Side-chain replacements in a minibinder against a restriction system protein

The target is a restriction system protein from Alphaproteobacteria.

Target sequence: MAIRDVQTLMLPVLREAAADEVRIGDVVERLTNNFHLTSEERSHLLPSGRQTTFANRVHWAKSYLGKAGIVELTRRAHFRITARGREVLAQPPDRIDIKYLTRFPEF

Starting minibinder: MSEEREIEIRKEILKGALRSFLDGKIEEEGSEEKVKALREIEEIGLRYISENYVTEENADELFKNFLKLL

All structures and outcomes described here come from computation, and none from experiment.

Round 1. The binder receives I13R and E42D. Its Ile13 lies against the target's Trp60, Tyr64, Lys67 and Phe107, and its Glu42 forms a salt bridge with target Arg76. The pair is strongly disfavored by the calculation. No reliable pose emerges. Burying a charge among aromatic rings is a plausible cause, but the shorter acid may also contribute.

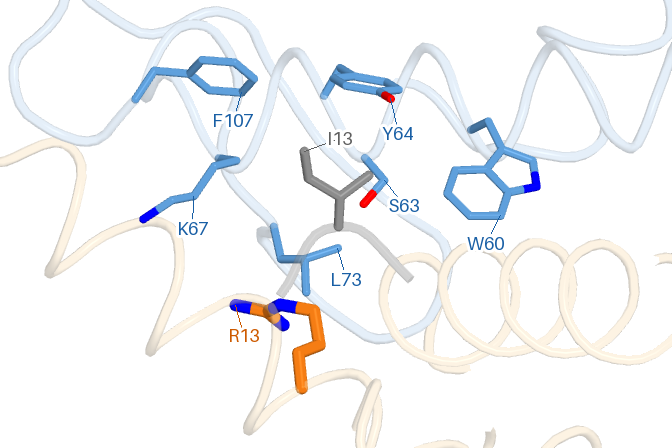
I13R overlaid on the earlier pose near target Trp60, Tyr64, Lys67 and Phe107, with the old side chain gray, the new one orange and target residues blue. These views use one predicted model apiece and draw its polar contacts as dashes; the discussion ignores those that don't recur across predictions.

Round 2. K64E reverses a charge on the binder's third helix, where Lys64 touches target Leu46. Computed binding goes up sharply, and this design becomes the incumbent. Glu64 lies along the target's Leu46, Pro47 and Ser48, hydrogen bonding to Gln51 and to both the backbone and side chain of Ser48. A carboxylate can accept hydrogen bonds from this loop as lysine cannot, which probably explains the gain.

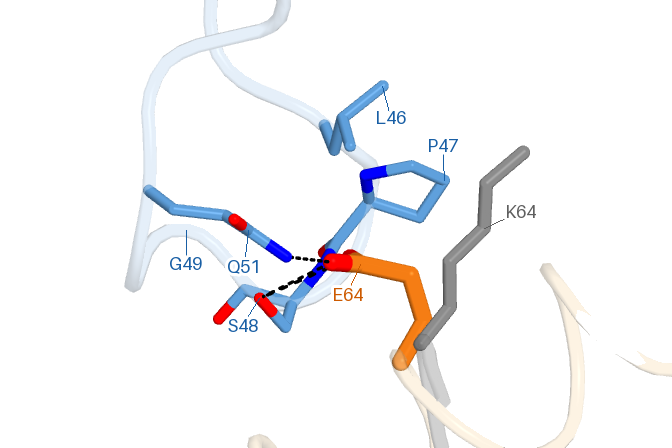
K64E beside target Leu46, Pro47, Ser48 and Gln51.

Round 3. F21S removes a ring from the binder's first helix that rests against target Arg50, Gln51 and His59. Predicted binding is weaker. Ser21 hydrogen bonds to Gln51 and still touches His59, but loses Arg50, and binder Glu64 gives up its bond to Gln51. The new polar contact apparently does not repay these losses.

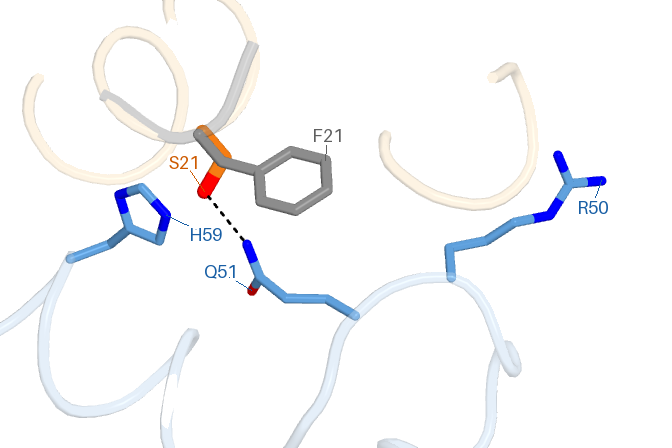
F21S with target Arg50, Gln51 and His59.

Round 4. E27Y and K68V arrive together, at binder residues that touch target Ala77 and Ser48, respectively. The variant underperforms badly in silico. The pose shifts: Tyr27 and the backbone of Val68 both hydrogen bond to target Arg76, while binder Ile13 loses target Ser63 and Phe107. Disturbing that anchor may be the cost, though neither replacement can be blamed alone.

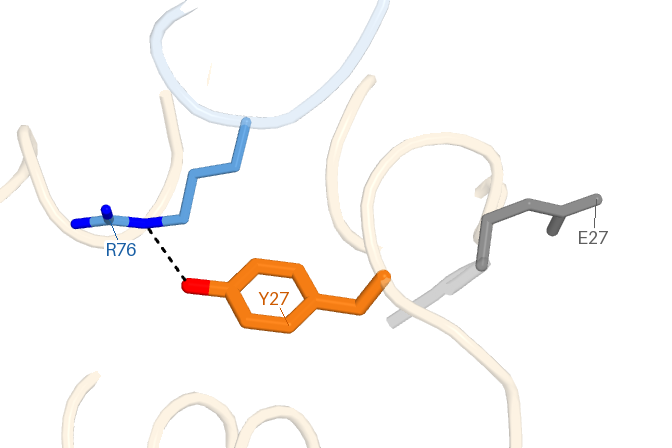
E27Y near target Arg76, with the two binders superimposed.

Round 5. G24D adds an acid where binder Gly24 only grazes target Ile24 and Ala77. Computed binding is essentially unchanged, so the incumbent stays. Asp24 forms a salt bridge with target Arg23 and hydrogen bonds to the backbone of target Gly25. Binder Asp23, however, loses its bridge to target Arg76 as binder Glu27 gains one, suggesting that the acids largely reshuffle their pairings.

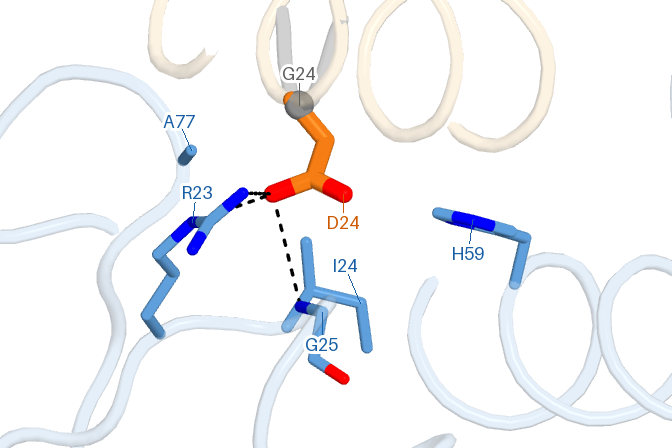
G24D beside target Arg23, Ile24, Gly25 and Ala77.

Round 6. L14W enlarges binder Leu14, which leans on target Trp60. The predicted effect is neutral, and leucine is kept. Trp14 touches the same tryptophan and finds no other partner, so the extra bulk seems to add little.

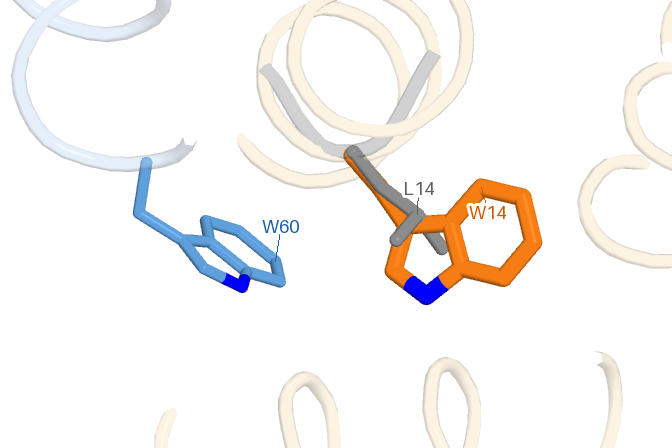
L14W next to target Trp60.

Round 7. L14F is paired with E27T, changing the binder's contacts with target Trp60 and Ala77. The calculation disfavors the combination. Phe14 keeps Trp60 and Thr27 touches Arg76 and Ala77, but the binder's third helix loses contacts with target Gln51 and Ser48. Since tryptophan is tolerated at position 14, suspicion leans toward the loss of Glu27, although this round does not isolate it.

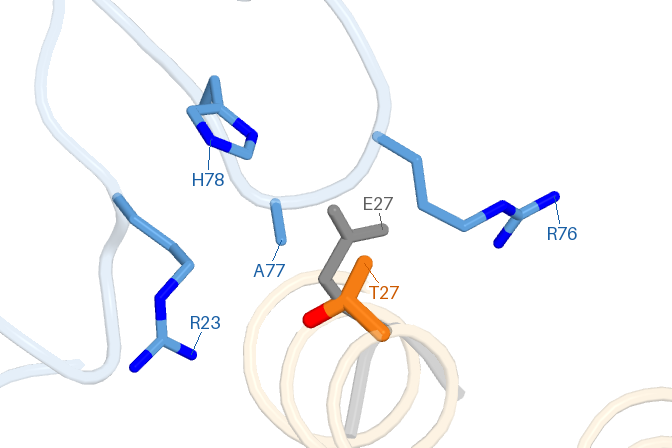
E27T among target Arg23, Arg76, Ala77 and His78.

Round 8. F21M puts a flexible chain in place of the binder ring that meets target Arg50, Gln51 and His59. Computed binding goes down. Met21 retains only His59, and binder Glu64 again loses its hydrogen bond to Gln51. Hydrophobicity alone appears insufficient at this position.

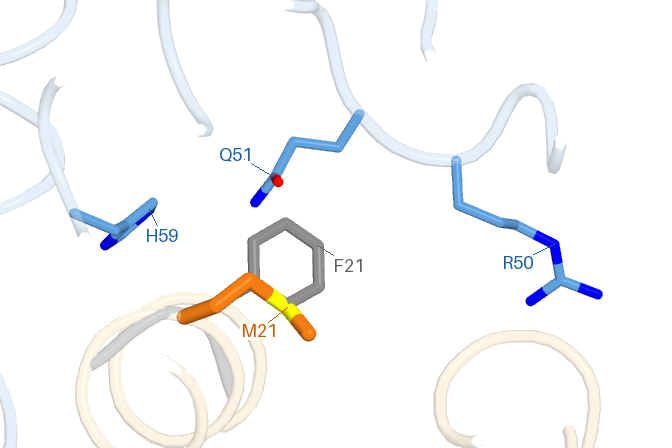
F21M with target Arg50, Gln51 and His59.

Round 9. A17G removes the methyl group of binder Ala17, which sits against target Trp60 while its backbone hydrogen bonds to target Ser63. The predicted effect is strongly negative. Gly17 keeps the backbone bond but loses Trp60, as does binder Phe63. The methyl probably fills a snug space, and glycine also tends to destabilize a helix.

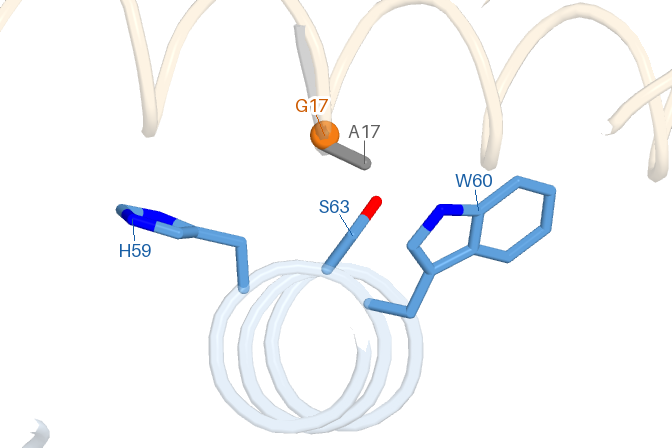
A17G beside target His59, Trp60 and Ser63.

Round 10. E64Y exchanges the binder acid that hydrogen bonds to target Ser48 and Gln51 for an aromatic residue. The variant underperforms the incumbent in silico. Tyr64 touches only target Pro47 and makes none of those bonds, supporting the idea that this loop prefers a carboxylate to bulk.

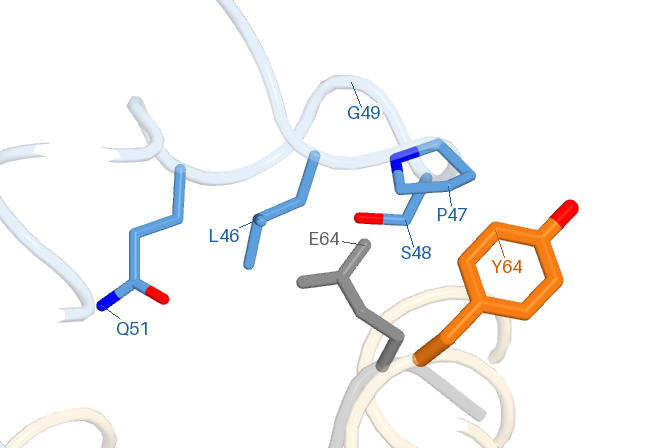
E64Y along the target loop from Leu46 to Gln51.

Round 11. D23P replaces binder Asp23, which touches target Ala77 and forms a salt bridge with target Arg76. Predicted binding is weaker. The binder adopts another pose, in which Pro23 has no lasting contact with the target. Both the missing charge and proline's disruption of the first helix could be responsible.

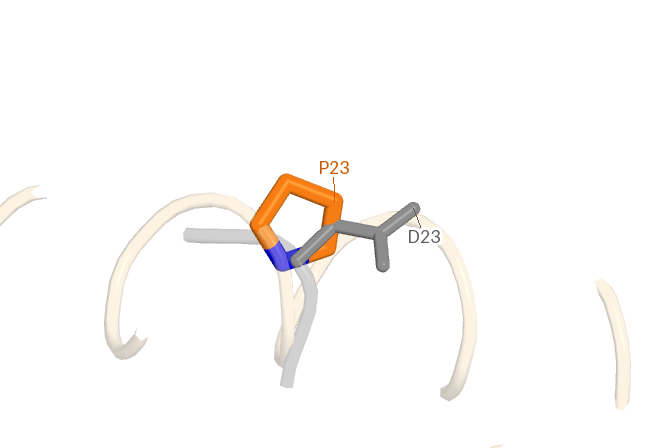
D23P, with the two binders superimposed.

Round 12. E12D and F63Y alter binder residues that touch target Lys67 and Trp60, respectively. The pair is favored by the calculation and joins Glu64 in the new incumbent. Asp12 forms a salt bridge with Lys67. Tyr63 keeps Trp60 and hydrogen bonds to target Gln51, while binder Glu64 loses its own bond there. Both replacements seem to add a polar link without sacrificing packing, and their shares cannot be separated.

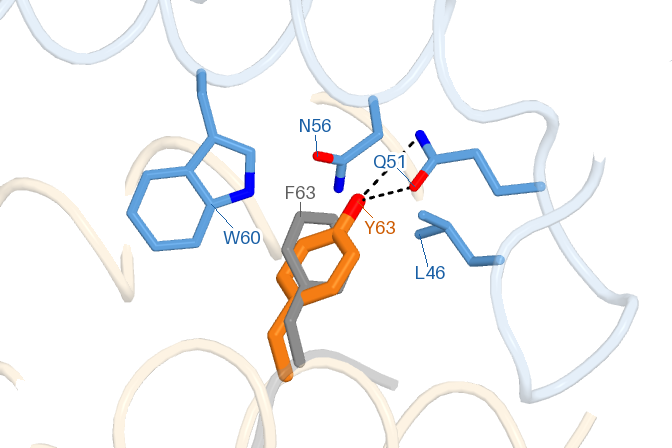
F63Y among target Leu46, Gln51, Asn56 and Trp60.

Round 13. G24D returns, now with N58E. Binder Gly24 just brushes target Ala77, and binder Asn58 has no persistent target contact. Computed binding drops steeply. The pose shifts, with Asp24 pairing with target Arg76 and the first helix losing contacts with target Ser63, Lys67 and Pro105. Glu58 remains off the interface. G24D alone was neutral in the previous incumbent, so N58E or the combination may be at fault, but the contacts do not show why.

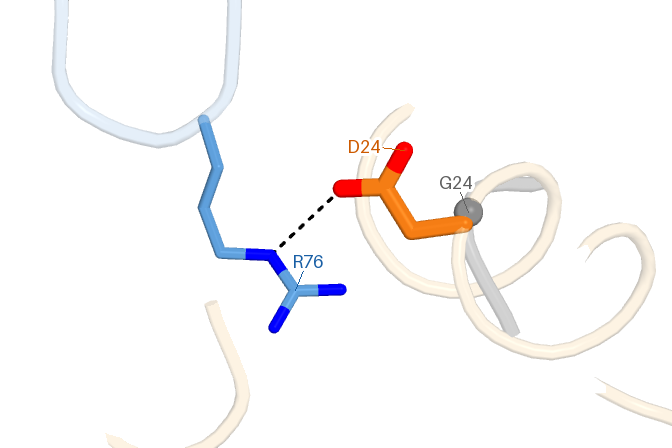
G24D near target Arg76, with the two binders superimposed.

Round 14. E28A and L67Y come next. Binder Glu28 forms a salt bridge with target Arg23, and binder Leu67 lies against target Arg50 and Gln51. Predicted binding is much weaker. Ala28 makes no stable contact. Tyr67 hydrogen bonds to Gln51 but loses the backbone bond to Arg50, and binder Glu42 loses its bridge to target Arg76. Lost charge pairing and crowding around Gln51 are both possible causes.

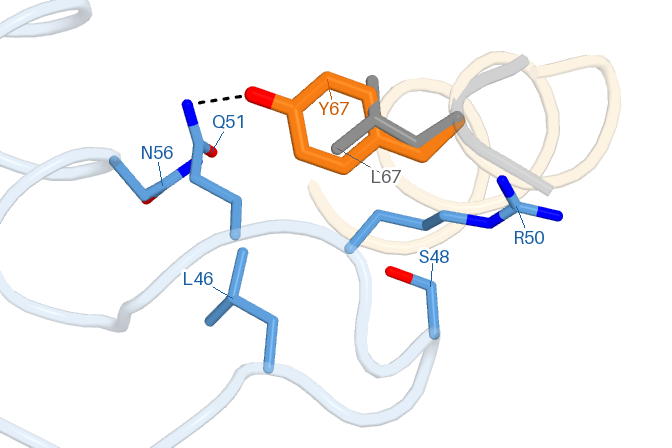
L67Y near target Ser48, Arg50, Gln51 and Asn56.

Round 15. D12E is combined with F21T. Binder Asp12 pairs with target Lys67, and binder Phe21 touches target Gln51 and His59. The variant performs about as well as the incumbent in silico and is not carried forward. Glu12 still touches Lys67, without the salt bridge. Thr21 hydrogen bonds to Gln51 and keeps its contacts with His59. A ring at position 21 thus appears dispensable in this context, perhaps helped by threonine's branched shape or by binder Tyr63.

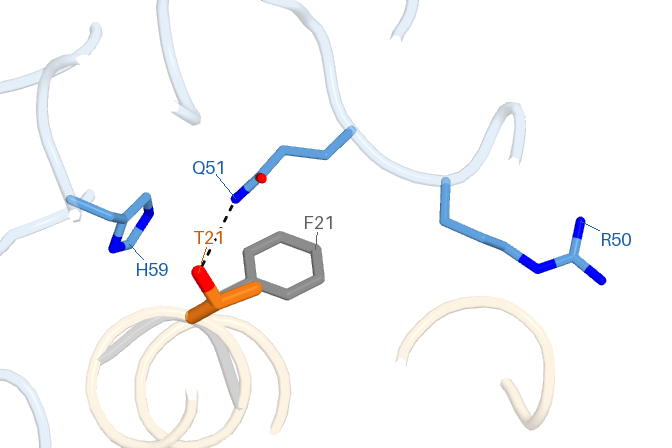
F21T with target Arg50, Gln51 and His59.

Round 16. L14N makes the binder's leucine against target Trp60 polar. The predicted effect is negative. Asn14 hardly reaches the tryptophan, and binder Tyr63 loses its hydrogen bond to target Gln51. An amide is probably a poor substitute for nonpolar surface against this ring.

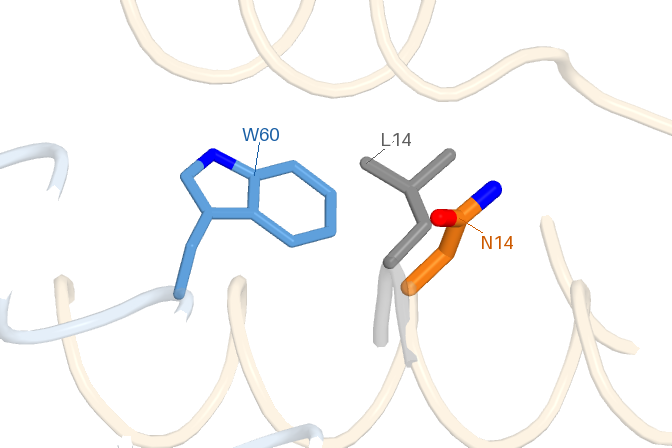
L14N next to target Trp60.

The best design overall is the incumbent from round 12, carrying E12D, F63Y and K64E. Its interface is modelled with confidence, and its predicted binding is much stronger than that of the starting design.

Final minibinder: MSEEREIEIRKDILKGALRSFLDGKIEEEGSEEKVKALREIEEIGLRYISENYVTEENADELYENFLKLL

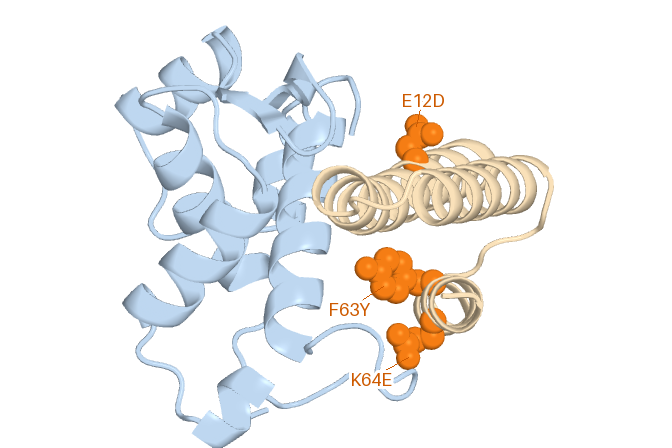
The final complex, with the target pale blue, the binder pale orange and side chains that differ from the start shown as orange spheres.

The predictions favor a nonpolar core against target Trp60 and its aromatic neighbors: isoleucine at binder position 13, alanine at 17 and a sizeable hydrophobic residue such as leucine at 14. They also favor glutamate at binder position 64, hydrogen bonding to target Ser48, which gives the clearest single gain. Tyr63, spanning target Trp60 and Gln51, and Asp12, facing target Lys67, are favored as a pair. Binder position 21 should stay in touch with target Gln51 and His59, as phenylalanine does and threonine can, though serine and methionine fall short in the earlier incumbent.

Around this core, the predictions favor keeping the binder's acids at 23, 27, 28 and 42 toward target Arg23 and Arg76, although most of that evidence comes from paired replacements, and another acid at 24 brings no benefit. They argue against glycine at 17, asparagine at 14, proline at 23, lysine or tyrosine at 64 and, less certainly, arginine at 13 or tyrosine at 67.